# Designing a minibinder against KdsC

The target is 3-deoxy-D-manno-octulosonate 8-phosphate phosphatase KdsC from Endonucleobacter.

Target sequence: MTQNKINPEDIRLVIFDIDGVLTDGMLYYSEGGECMKSFNVKDGVGFDLLRNSGIEIAVITAKNSAALACRMKDLKVRHYFPGCRDKKVVFESLKEQLAITNEQVAYVGDDVLDLPVMKEVGLAVAPGDAHFLAQKYAHVITTAASGQGVAREVAELLVGARTDLEEAYDRLVVSVQ

Starting binder sequence: MLTKEEVIRRLEELGYNPDAPPKMSEEGLERADELYDEVEDPEARRVLTLAIAFSWQYLYEQR

In silico complex, binder last:
């Protein structure tokens, strides 16, 4: 009975989708197309916590907008792949680039386009209000709903698995002063 | 339908270089995305996907 073991302490890369994960899934349109996105400040702390703990962060999304790019810069995301139709192809290439295995990757996704990656990674995570198929294949379902701190919750899960979380936050507070 | 080699050639016309940092403009990337309609071969589609993805990352890094 070898199961899909969940080893959060082995994760070296976390990949986030945007809409329905870092956002609440709302799209804000004008005549020129999507004109803004709404992000939760809690996730900024989550990204800082991941980075300060040496966990690589990537974003793979079908969306492409100036607002998104600005937020990614604010979050200091180094592996940012907008406009991506086939997330699995980019996922596989990124693994090769970083010389890591599926078991060392966490993927946070909310909908059916995320399934090809979620079925492969060592830790698949879905927000509490995600599509039922994303939740089916998730090893972890966050208590946070989409756009309500999902990345913060994931960061705490991963960092807390390898060190005392309060100590990790103490280090983070010192590093940002 | 375009072959892998034809996809690479079309991408190179838009500024892509498989052996160096890509130089595709945003307009070129929109043109590259349109090639999906002409590509059915899985390996050619993989090449197209990677070229687009890493070109966007490069443009993002330049900001």
């Amino acid at each position: 009975m070898t199961q899909n073991k969940i080893n959060p302490e082995d994760i070296r890369l976390v990949i986030f989708d945007i809409d329905g994960v870092l956002t609440d899934g709302m799209l804000y349109y004008s005549e020129g197309g999507e004109c803004m996105k709404s992000f939760n400040v809690k996730d900024g702390v989550g990204f800082d916590l991941l980075r300060n703990s040496g966990i690589e962060i990537a974003v793979i999304t079908a969306k492409n907008s100036a607002a998104l790019a600005c937020r990614m810069k604010d979050l200091k995301v180094r592996h940012y792949f907008p406009g991506c139709r086939d997330k699995k192809v980019v996922f596989e290439s990124l693994k090769e680039q970083l010389a890591i295995t599926n078991e060392q990757v966490a993927y946070v996704g909310d909908d059916v386009l995320d399934l090809p990656v979620m079925k492969e990674v060592g830790l698949a995570v879905a927000p509490g209000d995600a599509h039922f198929l994303a939740q089916k294949y998730a090893h972890v379902i966050t208590t946070a709903a989409s756009g309500q701190g999902v990345a913060r919750e994931v960061a705490e899960l991963l960092v807390g698995a390898r060190t005392d979380l309060e100590e990790a936050y103490d280090r983070l507070v010192v590093s940002v002063q | 339908m375009l072959t892998k080699e034809e996809v690479i050639r079309r991408l190179e016309e838009l500024g892509y270089n498989p052996d160096a940092p890509p130089k595709m403009s945003e307009e070129g990337l929109e043109r590259a995305d349109e090639l999906y309609d002409e590509v059915e071969d899985p390996e050619a589609r993989r090449v197209l996907t990677l070229a687009i993805a890493f070109s966007w990352q490069y443009l993002y890094e330049q900001r």

Every structure and outcome here is computed by a predictive model, and none comes from a binding experiment.

## The third helix and its charged neighbor

What does T49K, in the binder's third helix, do to the starting design? By the model, this candidate is far less likely to bind, so the start remains the incumbent, the best design so far. Thr49 rests against the target's Val89, whereas with lysine no reliable complex emerges. A long, charged side chain probably fits poorly against that nonpolar surface.

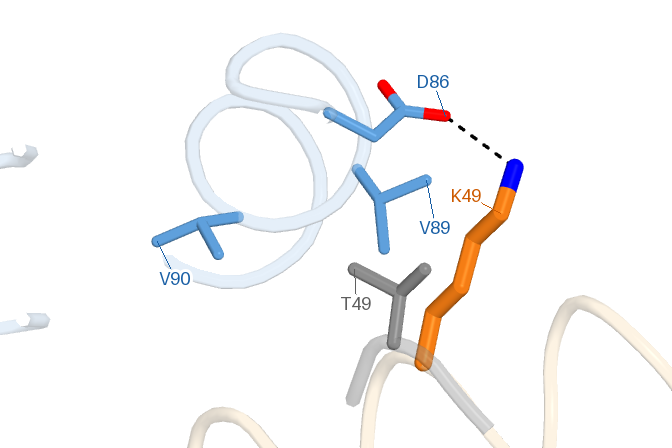
T49K beside the target's Asp86, Val89 and Val90, with the old side chain gray, the new one orange and target residues blue. Dashes in these pictures mark polar contacts in a single prediction; some don't hold up in repeat predictions, and the text doesn't count them.

How does W56E, further along that helix, compare? The predicted chance of binding is about the same, and the incumbent stays. Trp56 lies against the target's Asn64 and Pro82. Glutamate still touches Pro82 and hydrogen bonds to Asn64, so the large ring appears dispensable.

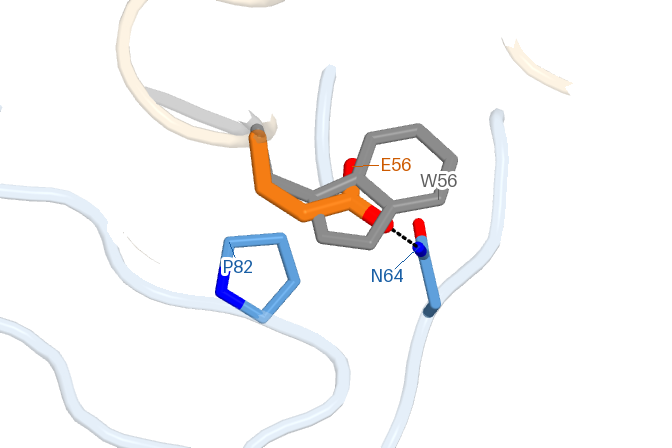
W56E with the target's Asn64 and Pro82.

What follows from pairing A53N in the third helix with R63Q at the binder's tip? The model finds binding neither more nor less likely, and neither mutation is kept. Ala53 only grazes the target's Phe81 and Val90, while asparagine meets Cys84 and Val90 and hydrogen bonds to the Pro82 backbone. Binder residue 63 just brushes the target's Lys73 in either form. New contacts need not bring a gain.

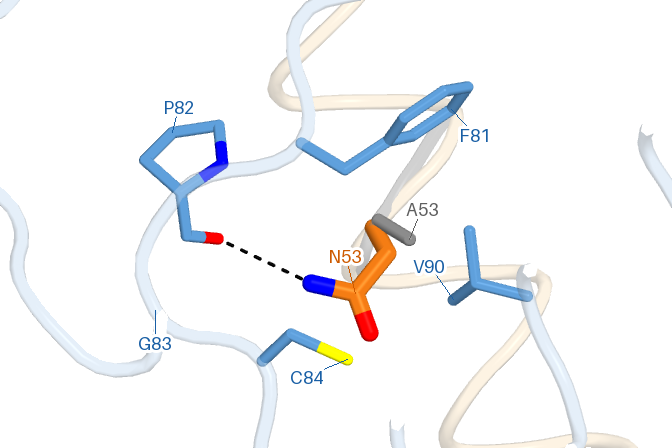
A53N near the target's Phe81, Pro82, Cys84 and Val90.

And D33S, in the second helix? Binding becomes much less likely in the prediction. Asp33 forms a salt bridge with the target's Arg85, and with serine the model cannot settle on a placement for the binder. Serine is short and uncharged, which suggests that the charge pair helps anchor the complex.

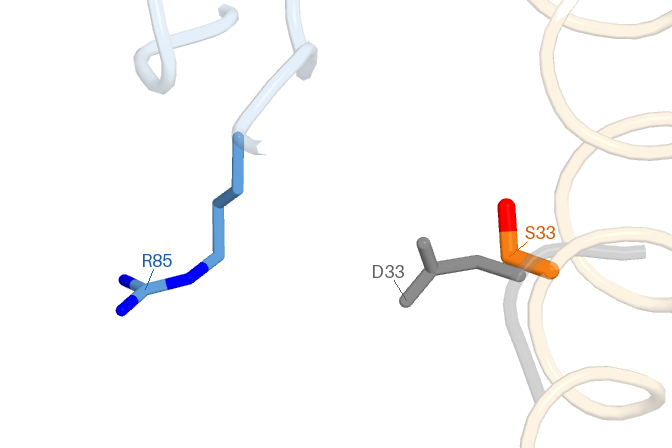
D33S opposite the target's Arg85.

Where do W56L and Q57S, adjacent in the third helix, leave the design? They leave it about as likely to bind, by the model, and are set aside. Leu56 keeps the tryptophan's contact with the target's Pro82 but loses Asn64. Gln57 hydrogen bonds to the target's Arg78 backbone; serine bonds to the Tyr80 backbone instead and still touches Phe81. One backbone partner may substitute for another.

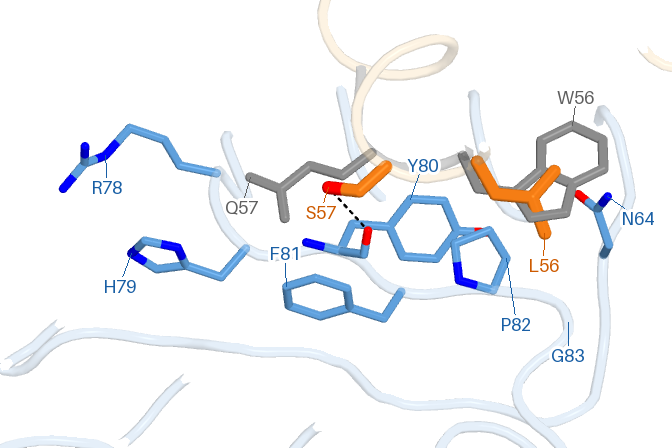
W56L and Q57S along the target's Asn64, Arg78, Tyr80, Phe81 and Pro82.

What about R46V with T49S, a helical turn apart? The model rates this candidate far less likely to bind. Val46 leans on the target's Val89 as Arg46 does, but Ser49, lacking threonine's methyl group, only skims Val89 and Asp86. Looser packing is a plausible cause, although the loss of arginine could also matter.

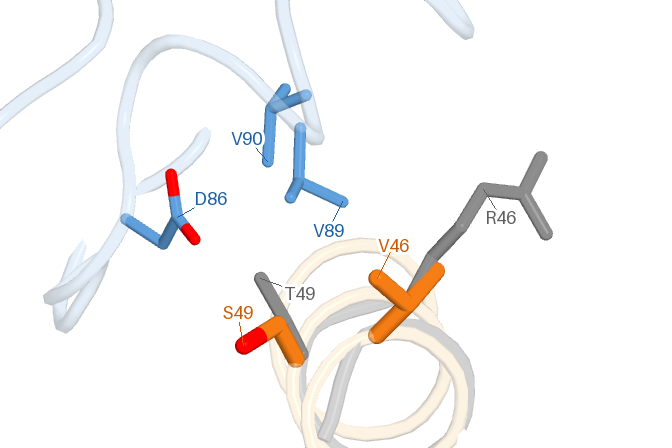
R46V and T49S around the target's Asp86, Val89 and Val90.

## Around the end of the third helix

How does Y60I fare? The predicted likelihood of binding falls steeply. Tyr60 nestles against the target's Met72, Lys73 and Tyr80 and hydrogen bonds to the backbone at Met72, Lys73 and Val77; its own backbone also bonds to Lys73. Isoleucine, shorter and without a hydroxyl, touches only Tyr80 and Pro82. The binder's Ala53 now meets the target's Phe81, and Gln57 bonds to His79, evidently without compensating.

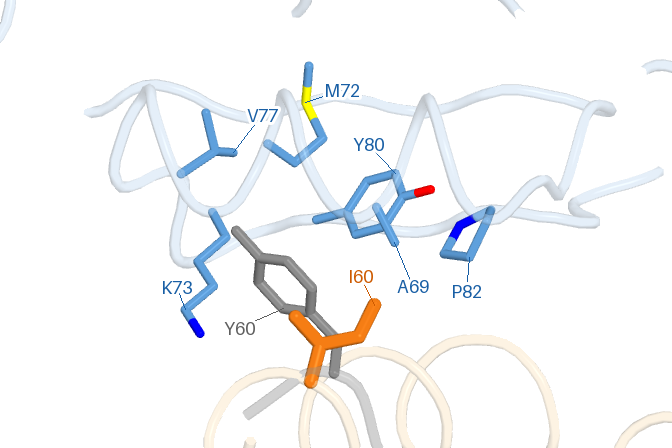
Y60I among the target's Met72, Lys73, Val77, Tyr80 and Pro82.

What happens when D33E accompanies Y60W? This pair is much less likely to bind, by the model. No dependable complex forms to replace the one in which Asp33 pairs with the target's Arg85 and Tyr60 bonds to its backbone. Glutamate keeps the charge and tryptophan the aromatic character, but both are larger, and either could be responsible.

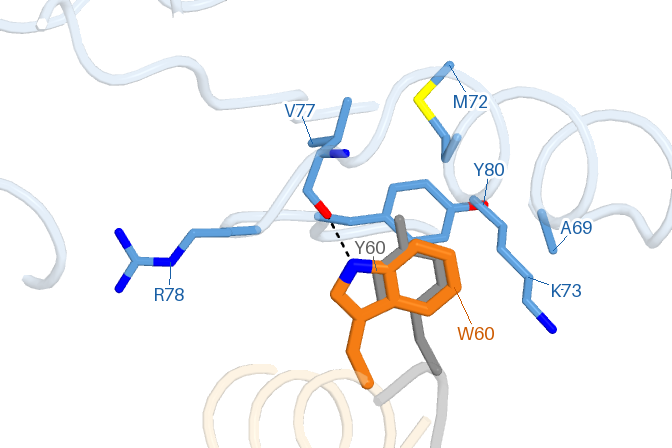
Y60W, from the D33E and Y60W candidate, near the target's Met72, Lys73, Val77 and Tyr80.

How do D33Y and Y60N perform at those same positions? The model judges binding far less likely and finds no convincing arrangement of the chains. Tyr33 has no negative charge for the target's Arg85, and Asn60 has much less reach than tyrosine. Their separate effects cannot be told apart.

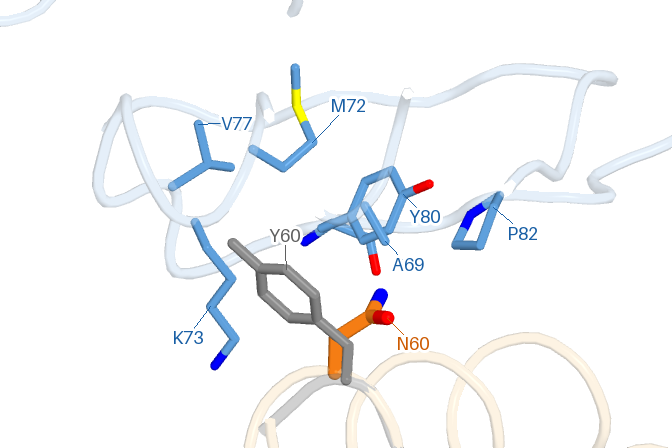
Y60N, laid onto the earlier design's pose, with the target's Met72, Lys73, Val77 and Tyr80.

What does Q57S do alongside Y60M? Predicted binding is about as likely as before, and the incumbent holds. Ser57 preserves glutamine's bond to the target's Arg78 backbone and its contact with Phe81. Met60 retains only Tyr80, and the binder's Arg45 comes near the similarly charged target Arg85. The contacts do not explain this tolerance, but Tyr60's hydrogen bonds are evidently not always required.

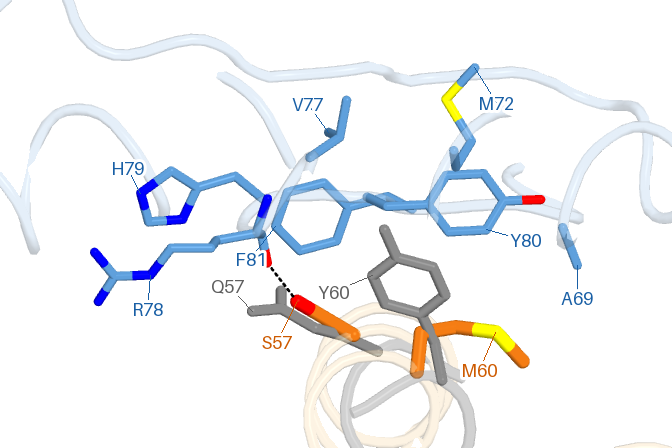
Q57S and Y60M with the target's Met72, Arg78, Tyr80 and Phe81.

What is the effect of Y60V alone? The candidate is far less likely to bind, the model predicts. Of tyrosine's target partners, valine keeps just Tyr80, while the binder's Ala53 picks up Phe81 and Gln57 bonds to His79. Valine and isoleucine both branch close to the backbone, which may suit this helical site less well than methionine's flexible chain.

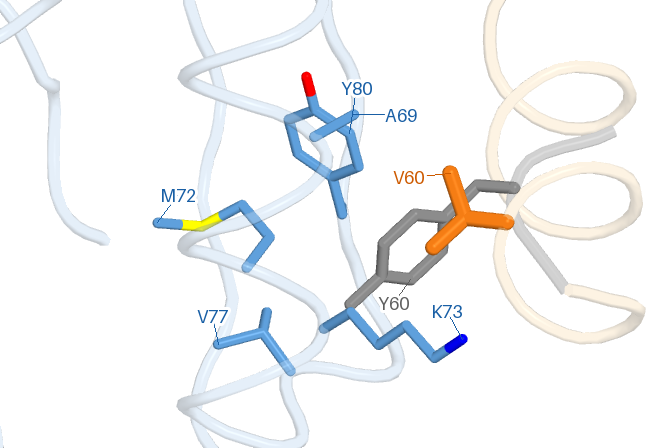
Y60V facing the target's Met72, Lys73, Val77 and Tyr80.

Next door, what does E61L do? It makes the design more likely to bind, by the model, and this candidate becomes the incumbent. Glu61 hardly reaches the target's Lys73 and Arg78, despite their opposite charge. Leucine settles against Arg78, presumably using the nonpolar part of arginine's long side chain.

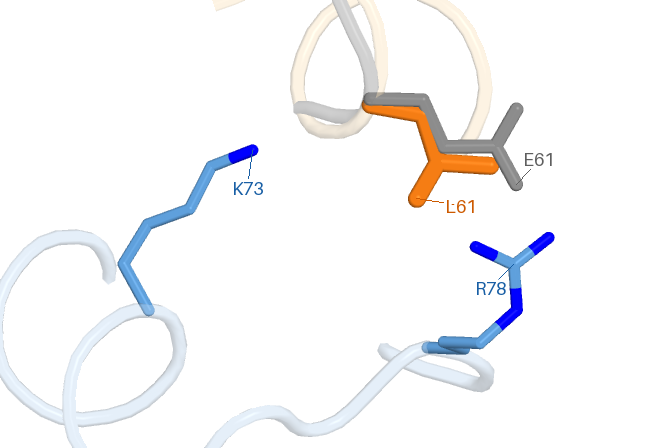
E61L beside the target's Lys73 and Arg78.

With Leu61 in place, how does Y60T compare? The modelled chance of binding drops sharply. In this incumbent, Tyr60 keeps its hydrogen bonds and contacts the target's Ala69, Met72, Lys73, Val77 and Tyr80. Threonine holds only Tyr80, while the binder's Ala53 gains Phe81. Although threonine has a hydroxyl, it is another short, branched residue and probably cannot span the site.

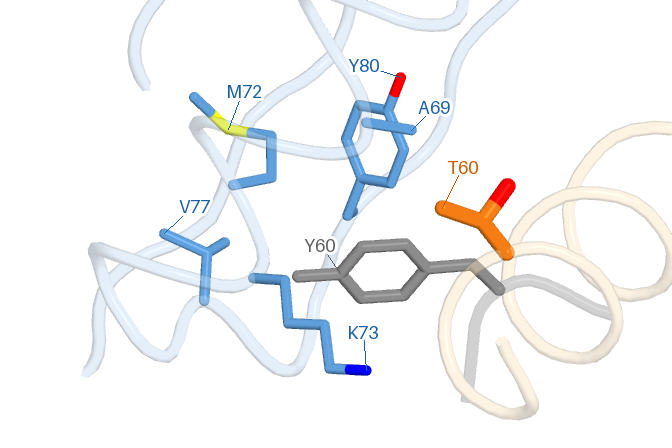
Y60T near the target's Ala69, Met72, Lys73, Val77 and Tyr80.

## Across the face of the third helix

What comes of combining L50W and Q57Y? Together they make binding much less likely in the model. Leu50 covers the target's Val89, but tryptophan shifts to Ser93. Tyr57 lies against the target's His79 and Phe81 without glutamine's bond to the Arg78 backbone, and the binder's Arg45 approaches the target's Arg85. Either ring may be too bulky for its place.

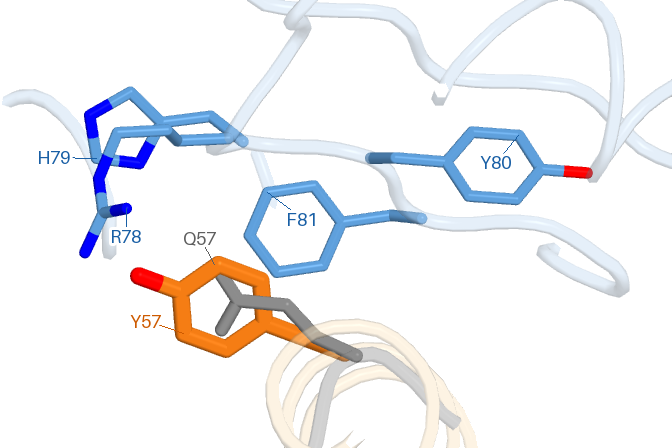
Q57Y, from the L50W and Q57Y candidate, with the target's Arg78, His79, Tyr80 and Phe81.

How about R46G with L61M? By the model, the result is far less likely to bind. Met61 contacts the target's Arg78 as leucine does, but Gly46 all but loses arginine's contact with Val89. The binder's Arg45 again nears the target's Arg85. Glycine, which lacks a side chain and tends to destabilize helices, is the likelier cause, though it is not tested alone.

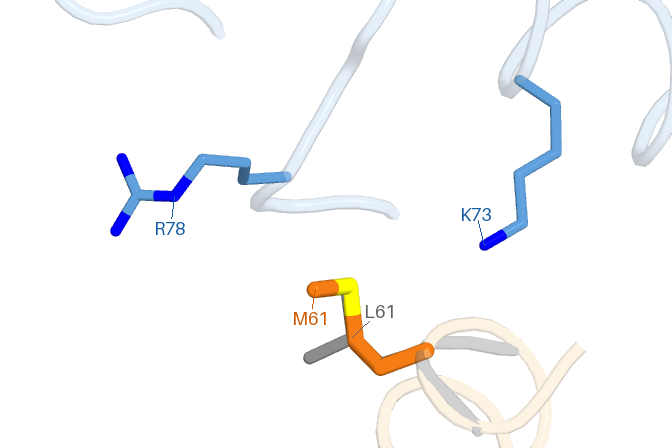
L61M, from the R46G and L61M candidate, beside the target's Lys73 and Arg78.

What does A53L do in the middle of the helix? Predicted binding becomes far less likely. Alanine makes only glancing contact with the target's Phe81 and Val90, and leucine leaves the model without a trustworthy complex. Since asparagine is tolerated in an earlier pair, the space may accept a compact polar group but not leucine's bulkier, forked end.

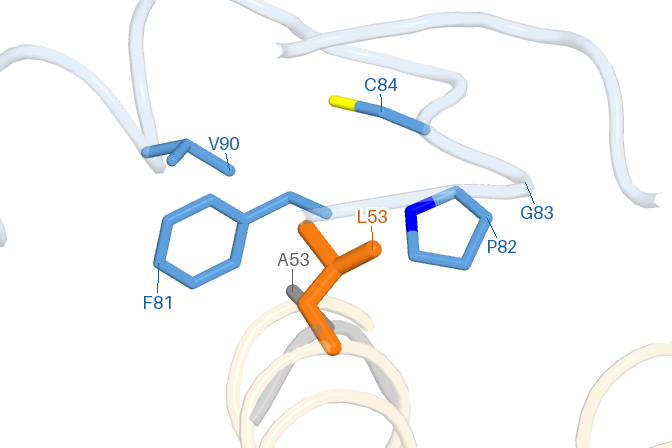
A53L among the target's Phe81, Pro82, Cys84 and Val90.

Where does Y60E stand against the incumbent? It is less likely to bind, by the model, though the loss is not severe. Glutamate touches the target's Tyr80 and gives up tyrosine's other contacts. Like methionine, it is unbranched near the backbone, which may explain why it costs less than isoleucine, valine or threonine.

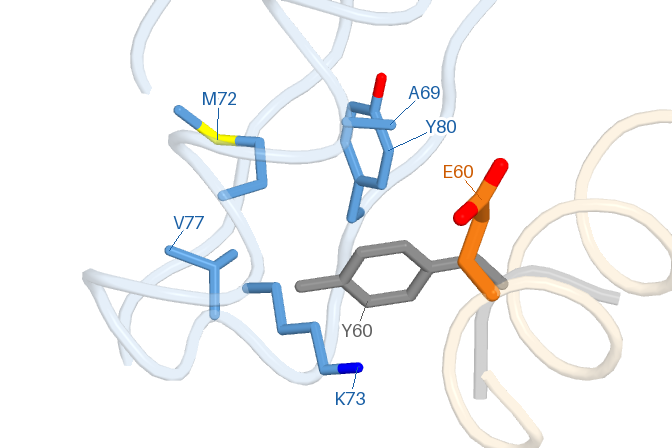
Y60E with the target's Met72, Lys73, Val77 and Tyr80.

What results from L50M together with R63K? The model makes this candidate less likely to bind. Met50 keeps leucine's contact with the target's Val89 and adds Ser93, while Lys63 grazes the target's Lys73 just as arginine does. Nothing in these contacts accounts for the decline.

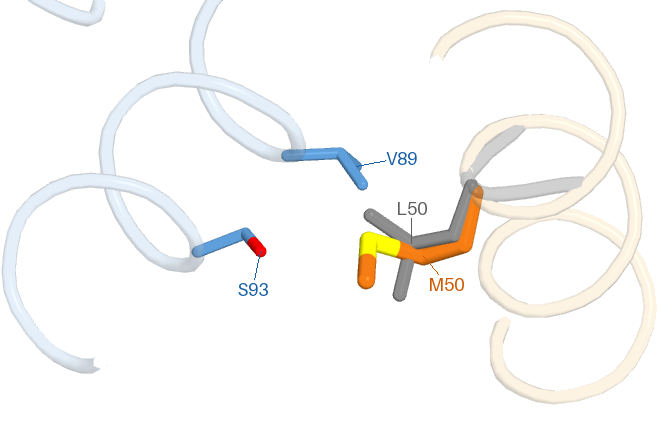
L50M beside the target's Val89 and Ser93.

What happens with I8L, in the first helix, and Q57N? Binding is more likely, by the model, and this candidate takes over as incumbent. Binder residue 8 has no lasting target contact in either form. Asn57 keeps glutamine's contact with the target's Phe81 and its bond to the Arg78 backbone, and adds a bond to the Tyr80 backbone. The shorter amide may fit this stretch better, though an indirect contribution from Leu8 cannot be excluded. The gain comes despite the binder's Arg45 lying near the target's Arg85.

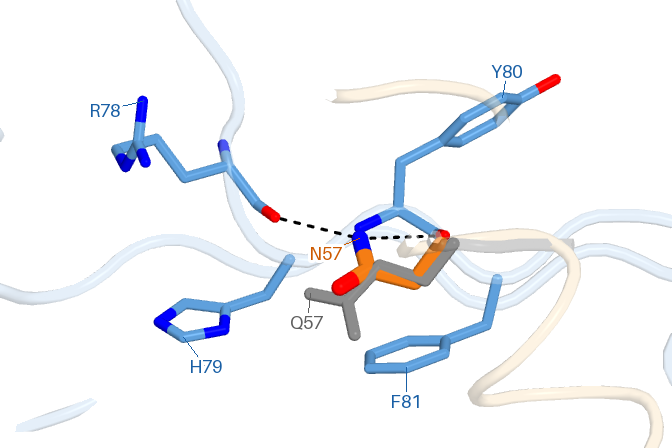
Q57N along the target's Arg78, His79, Tyr80 and Phe81.

## The interface as a whole

The best design overall carries I8L, Q57N and E61L. It has a confidently predicted interface and is far more likely to bind than the start, by the model.

Final binder sequence: MLTKEEVLRRLEELGYNPDAPPKMSEEGLERADELYDEVEDPEARRVLTLAIAFSWNYLYLQR

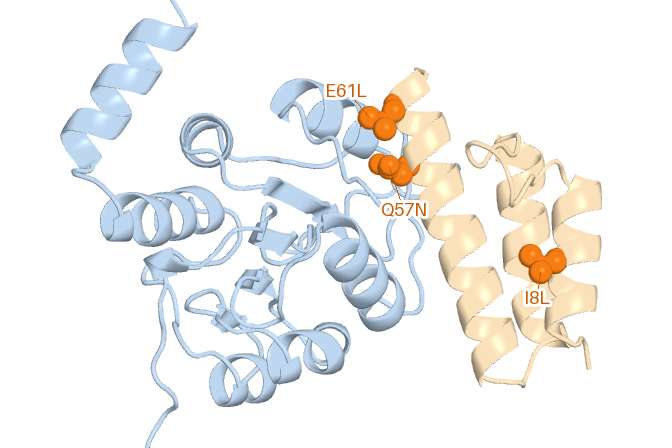
The final complex, with the target pale blue, the binder pale orange and side chains that differ from the start shown as orange spheres.

The predictions favor aspartate at binder position 33, paired with the target's Arg85, which the binder's Tyr36 also touches. They favor keeping Arg46, Thr49 and Leu50 around the target's Val89, and Phe54 against Phe81, Ser93 and Gln97, although Tyr36 and Phe54 are never varied.

Along the target's backbone from Met72 to Tyr80, the model prefers hydrogen bonding from a compact polar residue at binder position 57, asparagine in the best design, and from tyrosine at 60. Methionine at 60 is tolerated alongside Ser57. Leucine at 61 supplies a nonpolar partner for the target's Arg78, while position 56 appears permissive.

The predictions argue against serine at 33, lysine at 49, leucine at 53, and glutamate or short branched residues at 60. On the less certain evidence of paired mutations, they also discourage shrinking the binder's side chains around the target's Val89 and placing large rings at 50 and 57.